Side-chain changes in a minibinder against an Actinomycetota protein

The target is a pyridoxamine 5'-phosphate oxidase N-terminal domain-containing protein from an Actinomycetota bacterium.

Target sequence, possibly a single domain: MNLLDFASKEYVILTTYKRDGTPIPTVVWIAQHENYLVVTTSNNAGKVKRIRNNSEVTLCETNRSGTERLTEEFVAQGYEVLDEKEKLSGVSAIRSKYGAVGKAMTQGPMDNRSILKITELTE

Starting binder sequence: GLLSVREISRRMAILYRNFGVSDEEAEEIVREVEEELAEEDYSEEDPGDREDFVRMLFLDAMDDAARRKAQ

Here is the predicted structure of the unmutated complex.
């Protein structure tokens, strides 16, 4: 399984880690932009804070409620997108994949939304 | 603190109305989301993470309801 295989998954568990290594799973929508994946989230979400401290993440396909593990875990890296044009591109990718619900999720001031960039793990 | 499911629903109401969901249907969806969250231990969960998840559950449920009515 490759990173971009997750681009077609409706729901993904994005696991981020506390400083002490505790895994914190959250269910996210995910989309492809260029050769990486993007996740939309509130700018004050714990996953954003955790990624700033530790960029290692794991991906696993799930159902809507996050109660089923449908794939093996895939280790990757996550980064907060800071460039405003890149954020808007990530929002467009989410809206293109999820349609009306993606548009509703990403409406409002961009200052209240964060886009996470998910890339392959580097050495 | 944590926002209740009902408070999150109120903040999103104008966006959800685009799906053509009645107030009665929205109330039922609030109860369904409350029940789903009660099955999980969210006591140590970050408020922002929880809010994101609740918003996703609401939007999916609203979209499902709208699709059924459009048949």

All structures and binding outcomes below are computed predictions, not measurements.

(1) The first mutant is E36A/D49E/R55L. Binder Glu36, in helix 2, rests against target Ser65. In helix 3, Asp49 pairs with target Lys47 and Arg50 and hydrogen-bonds to the Gly46 and Lys47 backbone, while Arg55 bonds to the backbone of target Met105. The mutant is predicted to bind less strongly than the starting sequence, which remains the working design. Glu49 keeps the salt bridges but loses the Gly46 bond, Leu55 retains only packing on Met105, and Ala36 loses contact. Any of these losses could contribute.

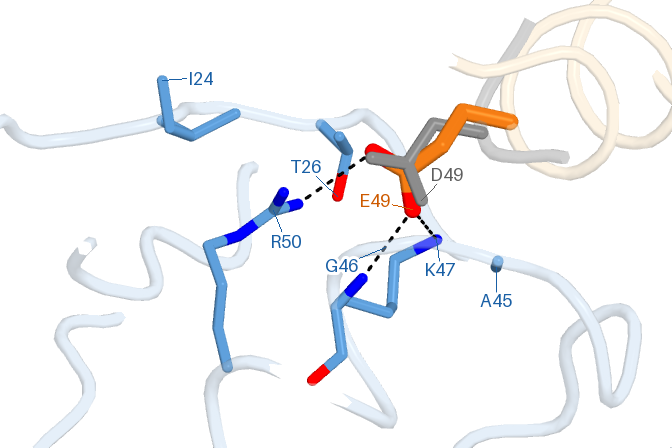
D49E near target Thr26, Gly46, Lys47 and Arg50, with the old side chain gray, the new one orange and target residues blue. Dashes in these pictures mark polar contacts in a single prediction; the description keeps to bonds found in a majority of the models.

(2) F53Y adds a hydroxyl to a helix 3 ring that lies against target Val27 and Ser65. With this change, predicted affinity stays about level, and the working design is unaltered. Tyr53 keeps the Val27 contact but not the one with Ser65, and its hydroxyl finds no target partner, which may explain the lack of gain.

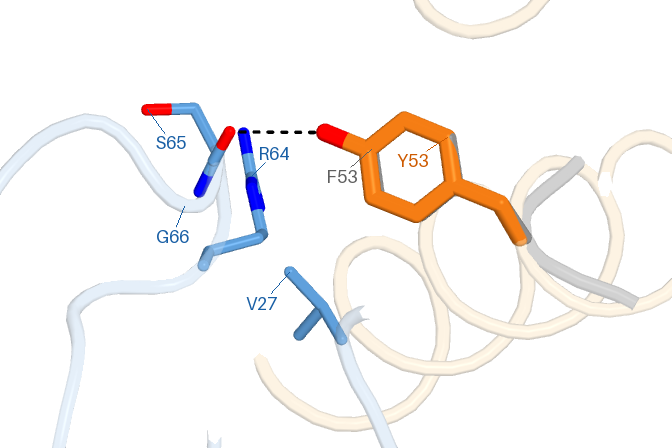
F53Y beside target Val27, Arg64, Ser65 and Gly66.

(3) G48A/D60P/D63E alters helix 3. Binder Gly48 grazes target Asn44 and Ala45, Asp60 hydrogen-bonds to target Tyr11 and lies against Arg64, and Asp63 meets target Val101. The mutant loses much of its predicted affinity and is dropped. No reliable bound arrangement emerges. Proline is a plausible cause, since it disrupts helical backbone bonding and cannot replace the bond to Tyr11, but it is not tested alone.

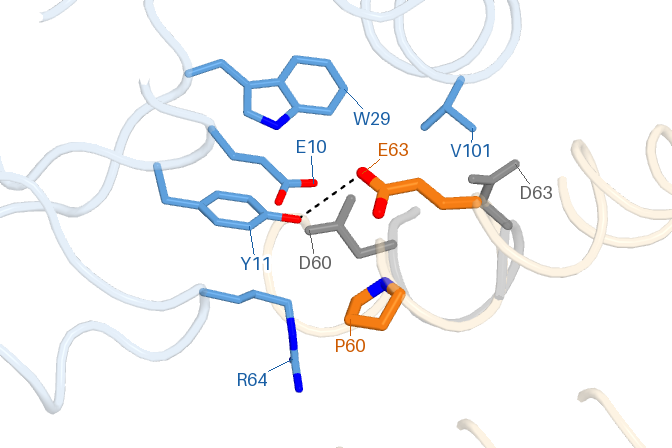
D60P and D63E with target Tyr11, Trp29, Arg64 and Val101.

(4) In F19H/E40P/G48A, the change at Gly48 is joined by changes at binder Phe19, which reaches from helix 1 to target Ala100, Val101 and Ala104, and at loop residue Glu40, which brushes target Thr67. The mutant seems, by prediction, to bind about as strongly as the working design, and is not kept. His19 only skims Ala104 and Pro40 makes no lasting contact, while Ala48 settles against Asn44 and Ala45. Gains and losses may cancel.

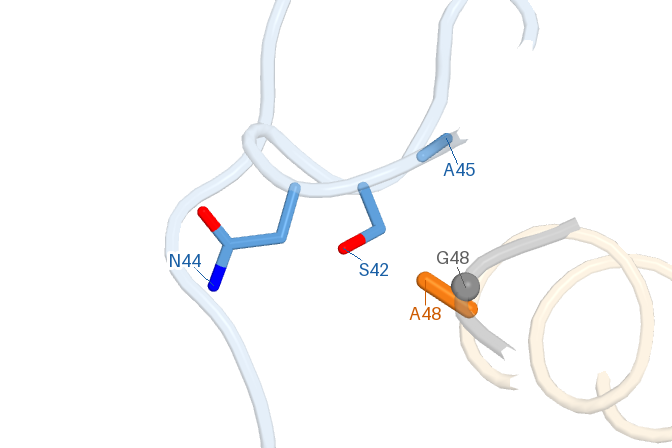
G48A beside target Ser42, Asn44 and Ala45.

(5) D63E alone lengthens the acidic binder side chain next to target Val101. Affinity is expected to stay roughly where it is, so the working design stands. Glu63 keeps the same contact, and valine offers nothing to a charge at either length. With G48A and D63E each tolerated in another mutant, suspicion for mutant 3 falls more heavily on D60P.

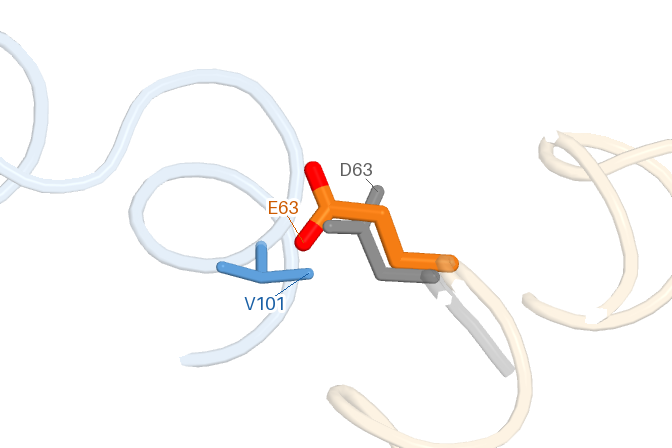
D63E next to target Val101.

(6) D64E changes binder Asp64, late in helix 3, which forms a salt bridge with target Arg64. The mutant approximately keeps its predicted affinity and is not adopted. Glu64 gives up the bridge and only brushes the arginine, suggesting that this ion pair contributes little.

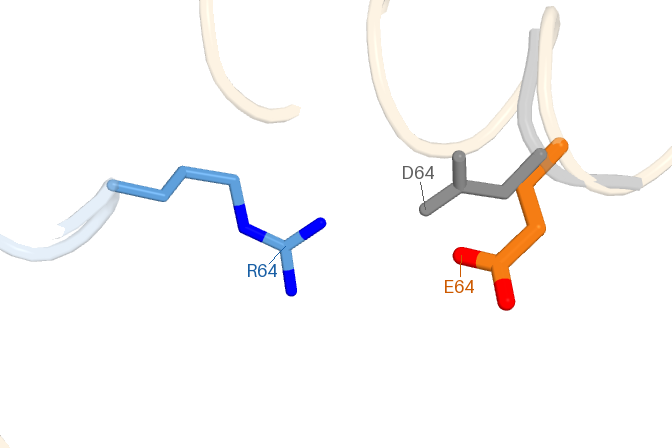
Binder change D64E opposite target Arg64.

(7) L59N replaces a helix 3 leucine nestled among target Trp29, Val101, Ala104 and Met105. The mutant is predicted to bind less strongly than the working design and is discarded. Its position on the target becomes uncertain. Asparagine is similar in size to leucine but polar, and this nonpolar patch probably cannot compensate its amide for the loss of water.

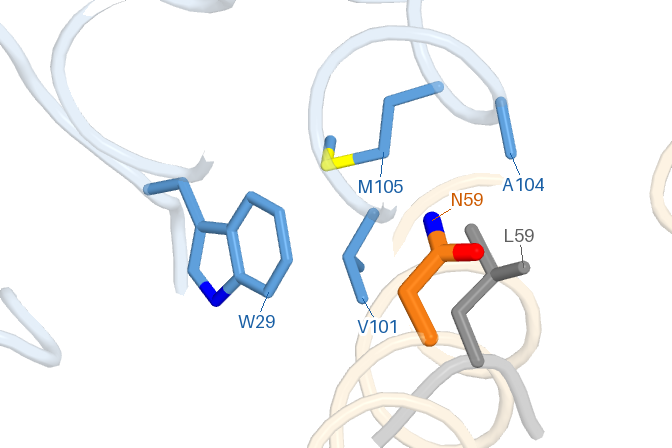
L59N among target Trp29, Val101, Ala104 and Met105.

(8) D49L/F53D/M56I changes successive turns of helix 3. Binder Asp49 pairs with target Lys47 and Arg50, Phe53 covers target Val27, and Met56 contacts target Tyr11, Val27 and Trp29. With these changes, predicted affinity falls sharply, and none is kept. The complex cannot be modelled with confidence. Removing a charge from a basic site while placing another against a valine would mismatch both surfaces, although the effects cannot be separated here.

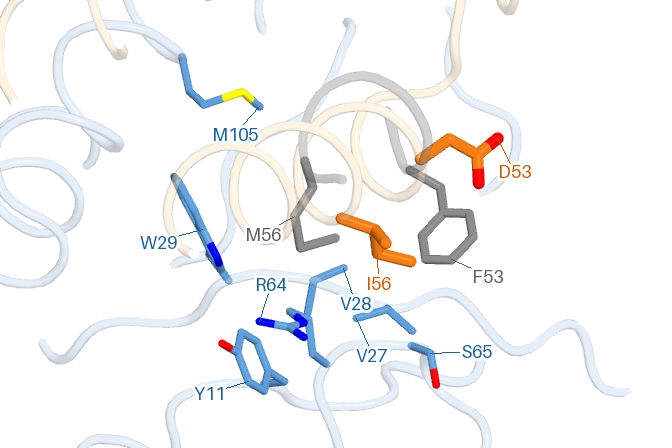
M56I and F53D with target Tyr11, Val27, Trp29, Arg64 and Ser65.

(9) M56I alone puts a branched side chain in place of the binder methionine at target Tyr11, Val27 and Trp29. Predicted affinity is essentially retained, and the working design keeps Met56. Ile56 adds contacts with target Val28 and Met105, but binder Asp52 loses its salt bridge to target Arg113. Either nonpolar residue apparently suits the site, which points to the other changes as the trouble in mutant 8.

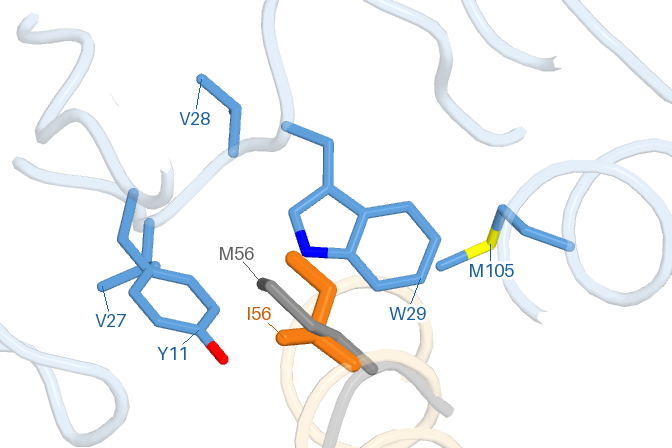
M56I with target Tyr11, Val27, Val28, Trp29 and Met105.

(10) E36I/E40H replaces binder Glu36, against target Ser65, and Glu40, at the fringe of target Thr67. The mutant is predicted to bind far more strongly and becomes the working design. Ile36 keeps the Ser65 contact, while His40 hydrogen-bonds to the Ser65 backbone and rests on target Gly66. Binder Glu39 now reaches Thr67, and binder Asp46 trades its salt bridge with target Lys49 for one with Arg50. The new pair probably fits this uncharged stretch of loop better than the glutamates do, though neither change can be credited alone.

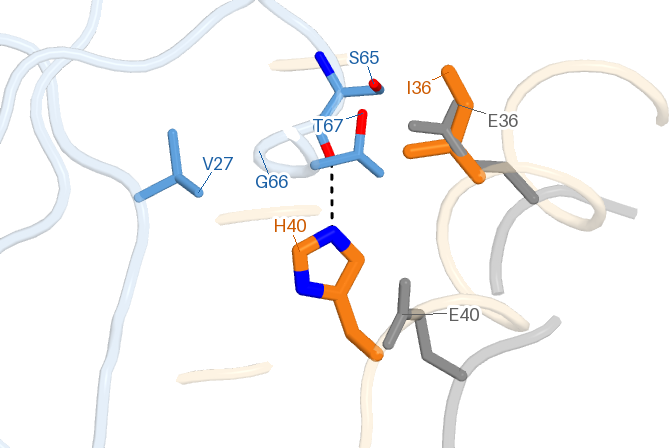
E40H and E36I along target Ser65, Gly66 and Thr67.

(11) L59W puts a large aromatic ring where binder Leu59 meets target Trp29, Val101, Ala104 and Met105. With this change, affinity is expected to decrease, and leucine stays. Trp59 touches the same residues, but binder Leu15 loses contact with target Ala104. The ring may fit poorly and hold helix 1 away from the target.

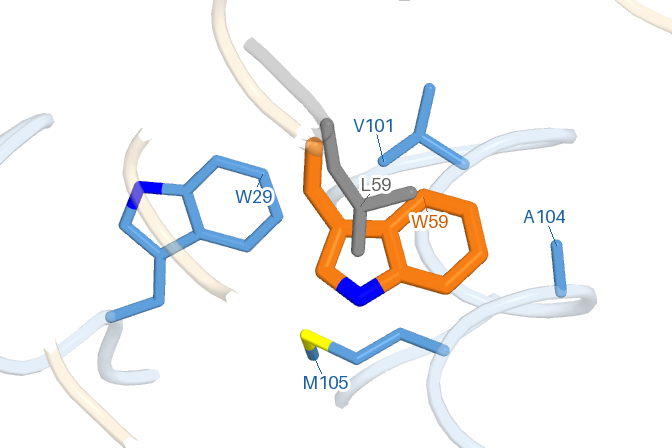
L59W among target Trp29, Val101, Ala104 and Met105.

(12) M56I/D64R changes binder Met56, now against target Tyr11, Val27, Val28 and Trp29, and reverses the charge of binder Asp64, which pairs with target Arg64. Predicted affinity is largely preserved, and the working design is unchanged. Ile56 exchanges Val27 for Met105. The new arginine lies against the target's despite their like charges, while binder Asp60 takes over the salt bridge, perhaps offsetting the repulsion.

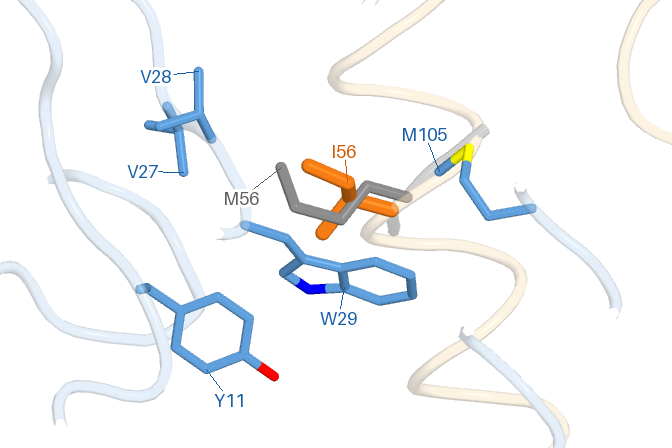
M56I with target Tyr11, Val27, Val28, Trp29 and Met105.

(13) F19L/D64E changes the binder ring on target Ala100 and Val101 together with the aspartate paired to target Arg64. The mutant appears in the prediction to bind less strongly than the working design and is set aside. Neither new residue holds a contact, although binder Tyr42 gains some at target Thr26 and Val27. D64E was tolerated earlier, so F19L is the likelier cause, but mutant 4 shows that losing the ring is not always costly.

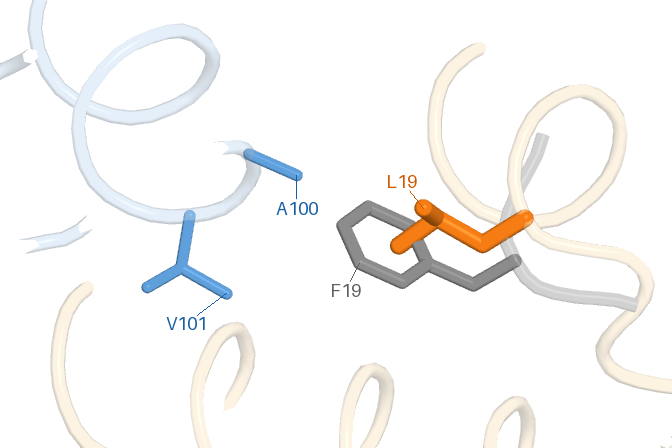
F19L near target Ala100 and Val101.

(14) E39K/F53M alters binder Glu39, in helix 2 against target Thr67, and Phe53, against target Val27. With this pair, computed affinity declines, and neither change is kept. Met53 still meets Val27, but Lys39 loses contact, and helix 1 gives up its contacts with target Val101 and Ala104. The binder may sit differently without the rigid ring, or the lysine may be responsible.

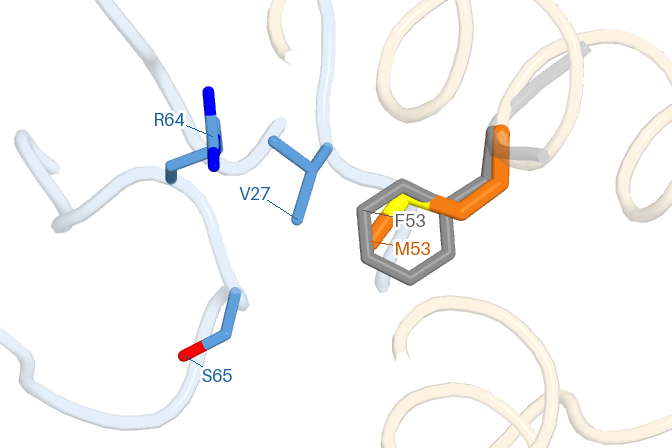
F53M beside target Val27, Arg64 and Ser65.

(15) F53Y/F58M/D63Q changes binder Phe53 at target Val27, Asp63 at target Val101, and Phe58, a helix 3 residue with no persistent target contact. The mutant gains predicted affinity and becomes the working design. Tyr53 keeps Val27 and hydrogen-bonds to the backbone of target Arg64 and Ser65, while binder Leu57 and Asp60 gain packing and a salt bridge, respectively, with that arginine. Gln63 meets Val101 without a charge, and Met58 stays out of the interface. The tyrosine bonds may help, but F53Y gave neither bonds nor gain in mutant 2, so any benefit seems to depend on its surroundings.

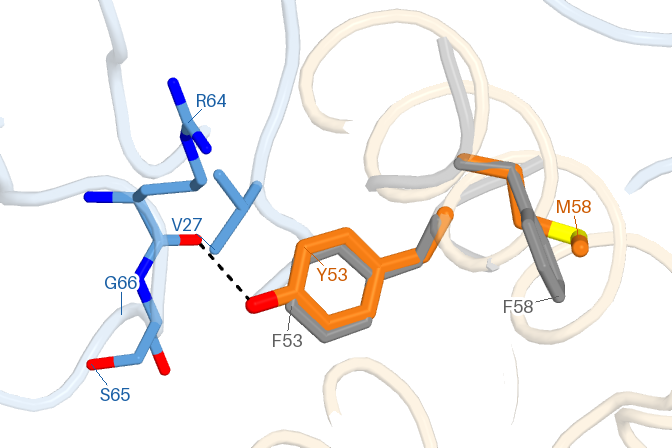
F53Y and F58M, with target Val27, Arg64, Ser65 and Gly66.

(16) F19M/I36T/E45F changes binder Phe19 at target Ala100 and Val101, Ile36 at target Ser65, and loop residue Glu45, marginally in contact with target Lys18. The mutant is predicted to bind less strongly than the working design and is not retained. Met19 only grazes Val101, Thr36 still meets Ser65, and Phe45 has no stable partner. Reduced nonpolar packing or the loss of an acid near a lysine could account for the result.

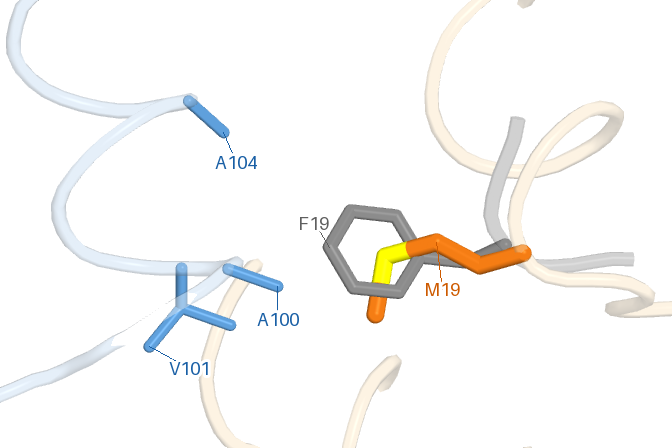
F19M near target Ala100, Val101 and Ala104.

(17) I36N/E39W/D49M replaces binder Ile36 at target Ser65, Glu39 at the edge of target Ser65 and Thr67, and Asp49 at target Gly46, Lys47 and Arg50. With these changes, affinity is expected to drop steeply, and the working design stands. Asn36 stays on Ser65 and Trp39 lies against Thr67. Met49 fills the aspartate's place without its hydrogen bonds or salt bridges, and binder Asp52 also loses its pairing with Lys47. Dismantling this polar network is the likeliest cause, though it is not isolated.

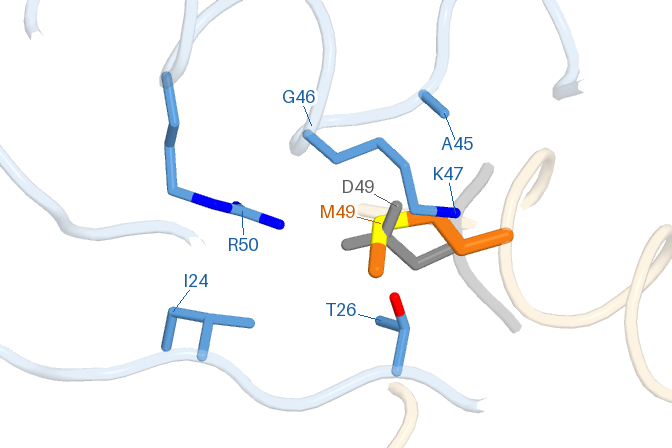
D49M among target Thr26, Gly46, Lys47 and Arg50.

(18) L59M substitutes an unbranched nonpolar side chain for binder Leu59, now against target Val101, Ala104 and Met105. The mutant loses a great deal of predicted affinity and is discarded. Met59 keeps those contacts and also reaches target Trp29, so the contacts do not explain the loss. Taken with L59N and L59W, the result suggests a preference for the particular shape of leucine.

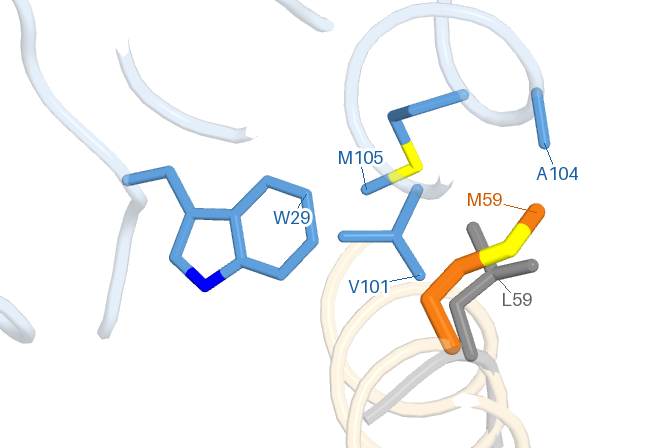
L59M among target Trp29, Val101, Ala104 and Met105.

(19) E39L removes the charge from binder Glu39, which only skirts target Ser65 and Thr67. The mutant is predicted to bind more strongly and becomes the working design. Leu39 merely brushes Thr67, while binder Asp46 exchanges a backbone hydrogen bond with target Gly46 for a salt bridge with Arg50. Direct contacts offer little explanation, and the benefit may come from leucine's suitability for helix 2.

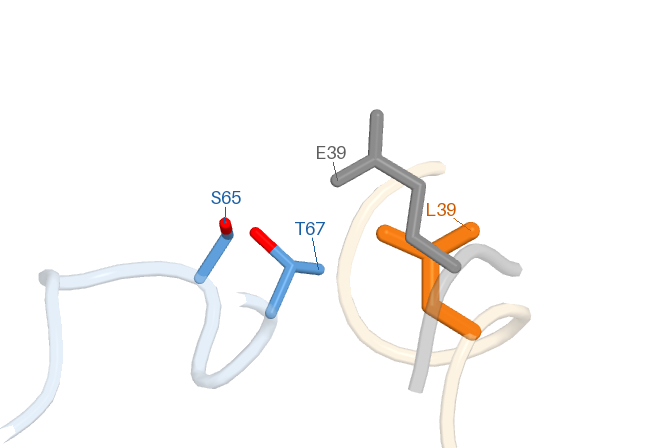
E39L near target Ser65 and Thr67.

The best design overall is mutant 19, which carries E36I/E39L/E40H/F53Y/F58M/D63Q. It has a confidently modelled interface and is predicted to bind far more strongly than the starting binder.

Final binder sequence: GLLSVREISRRMAILYRNFGVSDEEAEEIVREVEEILALHDYSEEDPGDREDYVRMLMLDAMQDAARRKAQ

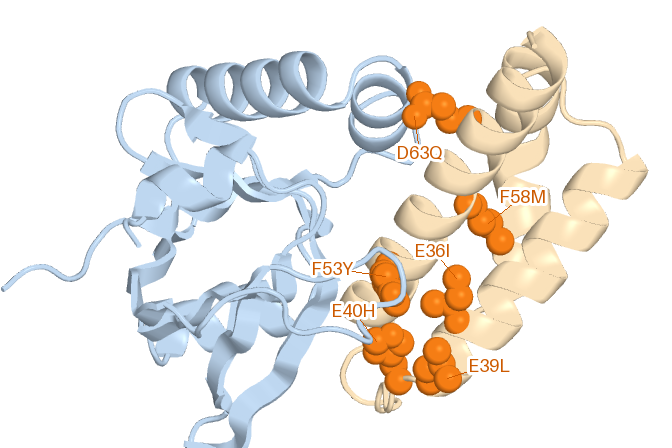
The final complex, with the target pale blue, the binder pale orange and side chains that differ from the start as orange spheres.

The predictions favor a binder whose helix 3 is acidic near its start and nonpolar in the middle. Binder Asp49 engages target Lys47, Arg50 and the adjacent backbone, supported by Asp46 at Arg50 and by Asp52 at target Thr41, Ser42 and Lys47. Further along, the predictions favor an aromatic residue at binder position 53 over target Val27, methionine or isoleucine at 56 against target Tyr11 and Trp29, and specifically leucine at 59 against target Val101, Ala104 and Met105. Binder Asp60 links target Tyr11 and Arg64, whereas binder positions 63 and 64 are more permissive.

Beside that helix, the predictions favor binder Ile36 and His40 together at target Ser65 and Gly66, with leucine at 39 and, less certainly, Phe19 over target Ala100 and Val101. They argue most directly against asparagine, tryptophan or methionine at 59. On evidence from combined changes only, they also discourage replacing Asp49, an acid at 53, proline at 60, and alanine or a small polar residue at 36. Touching more target residues does not by itself raise predicted affinity.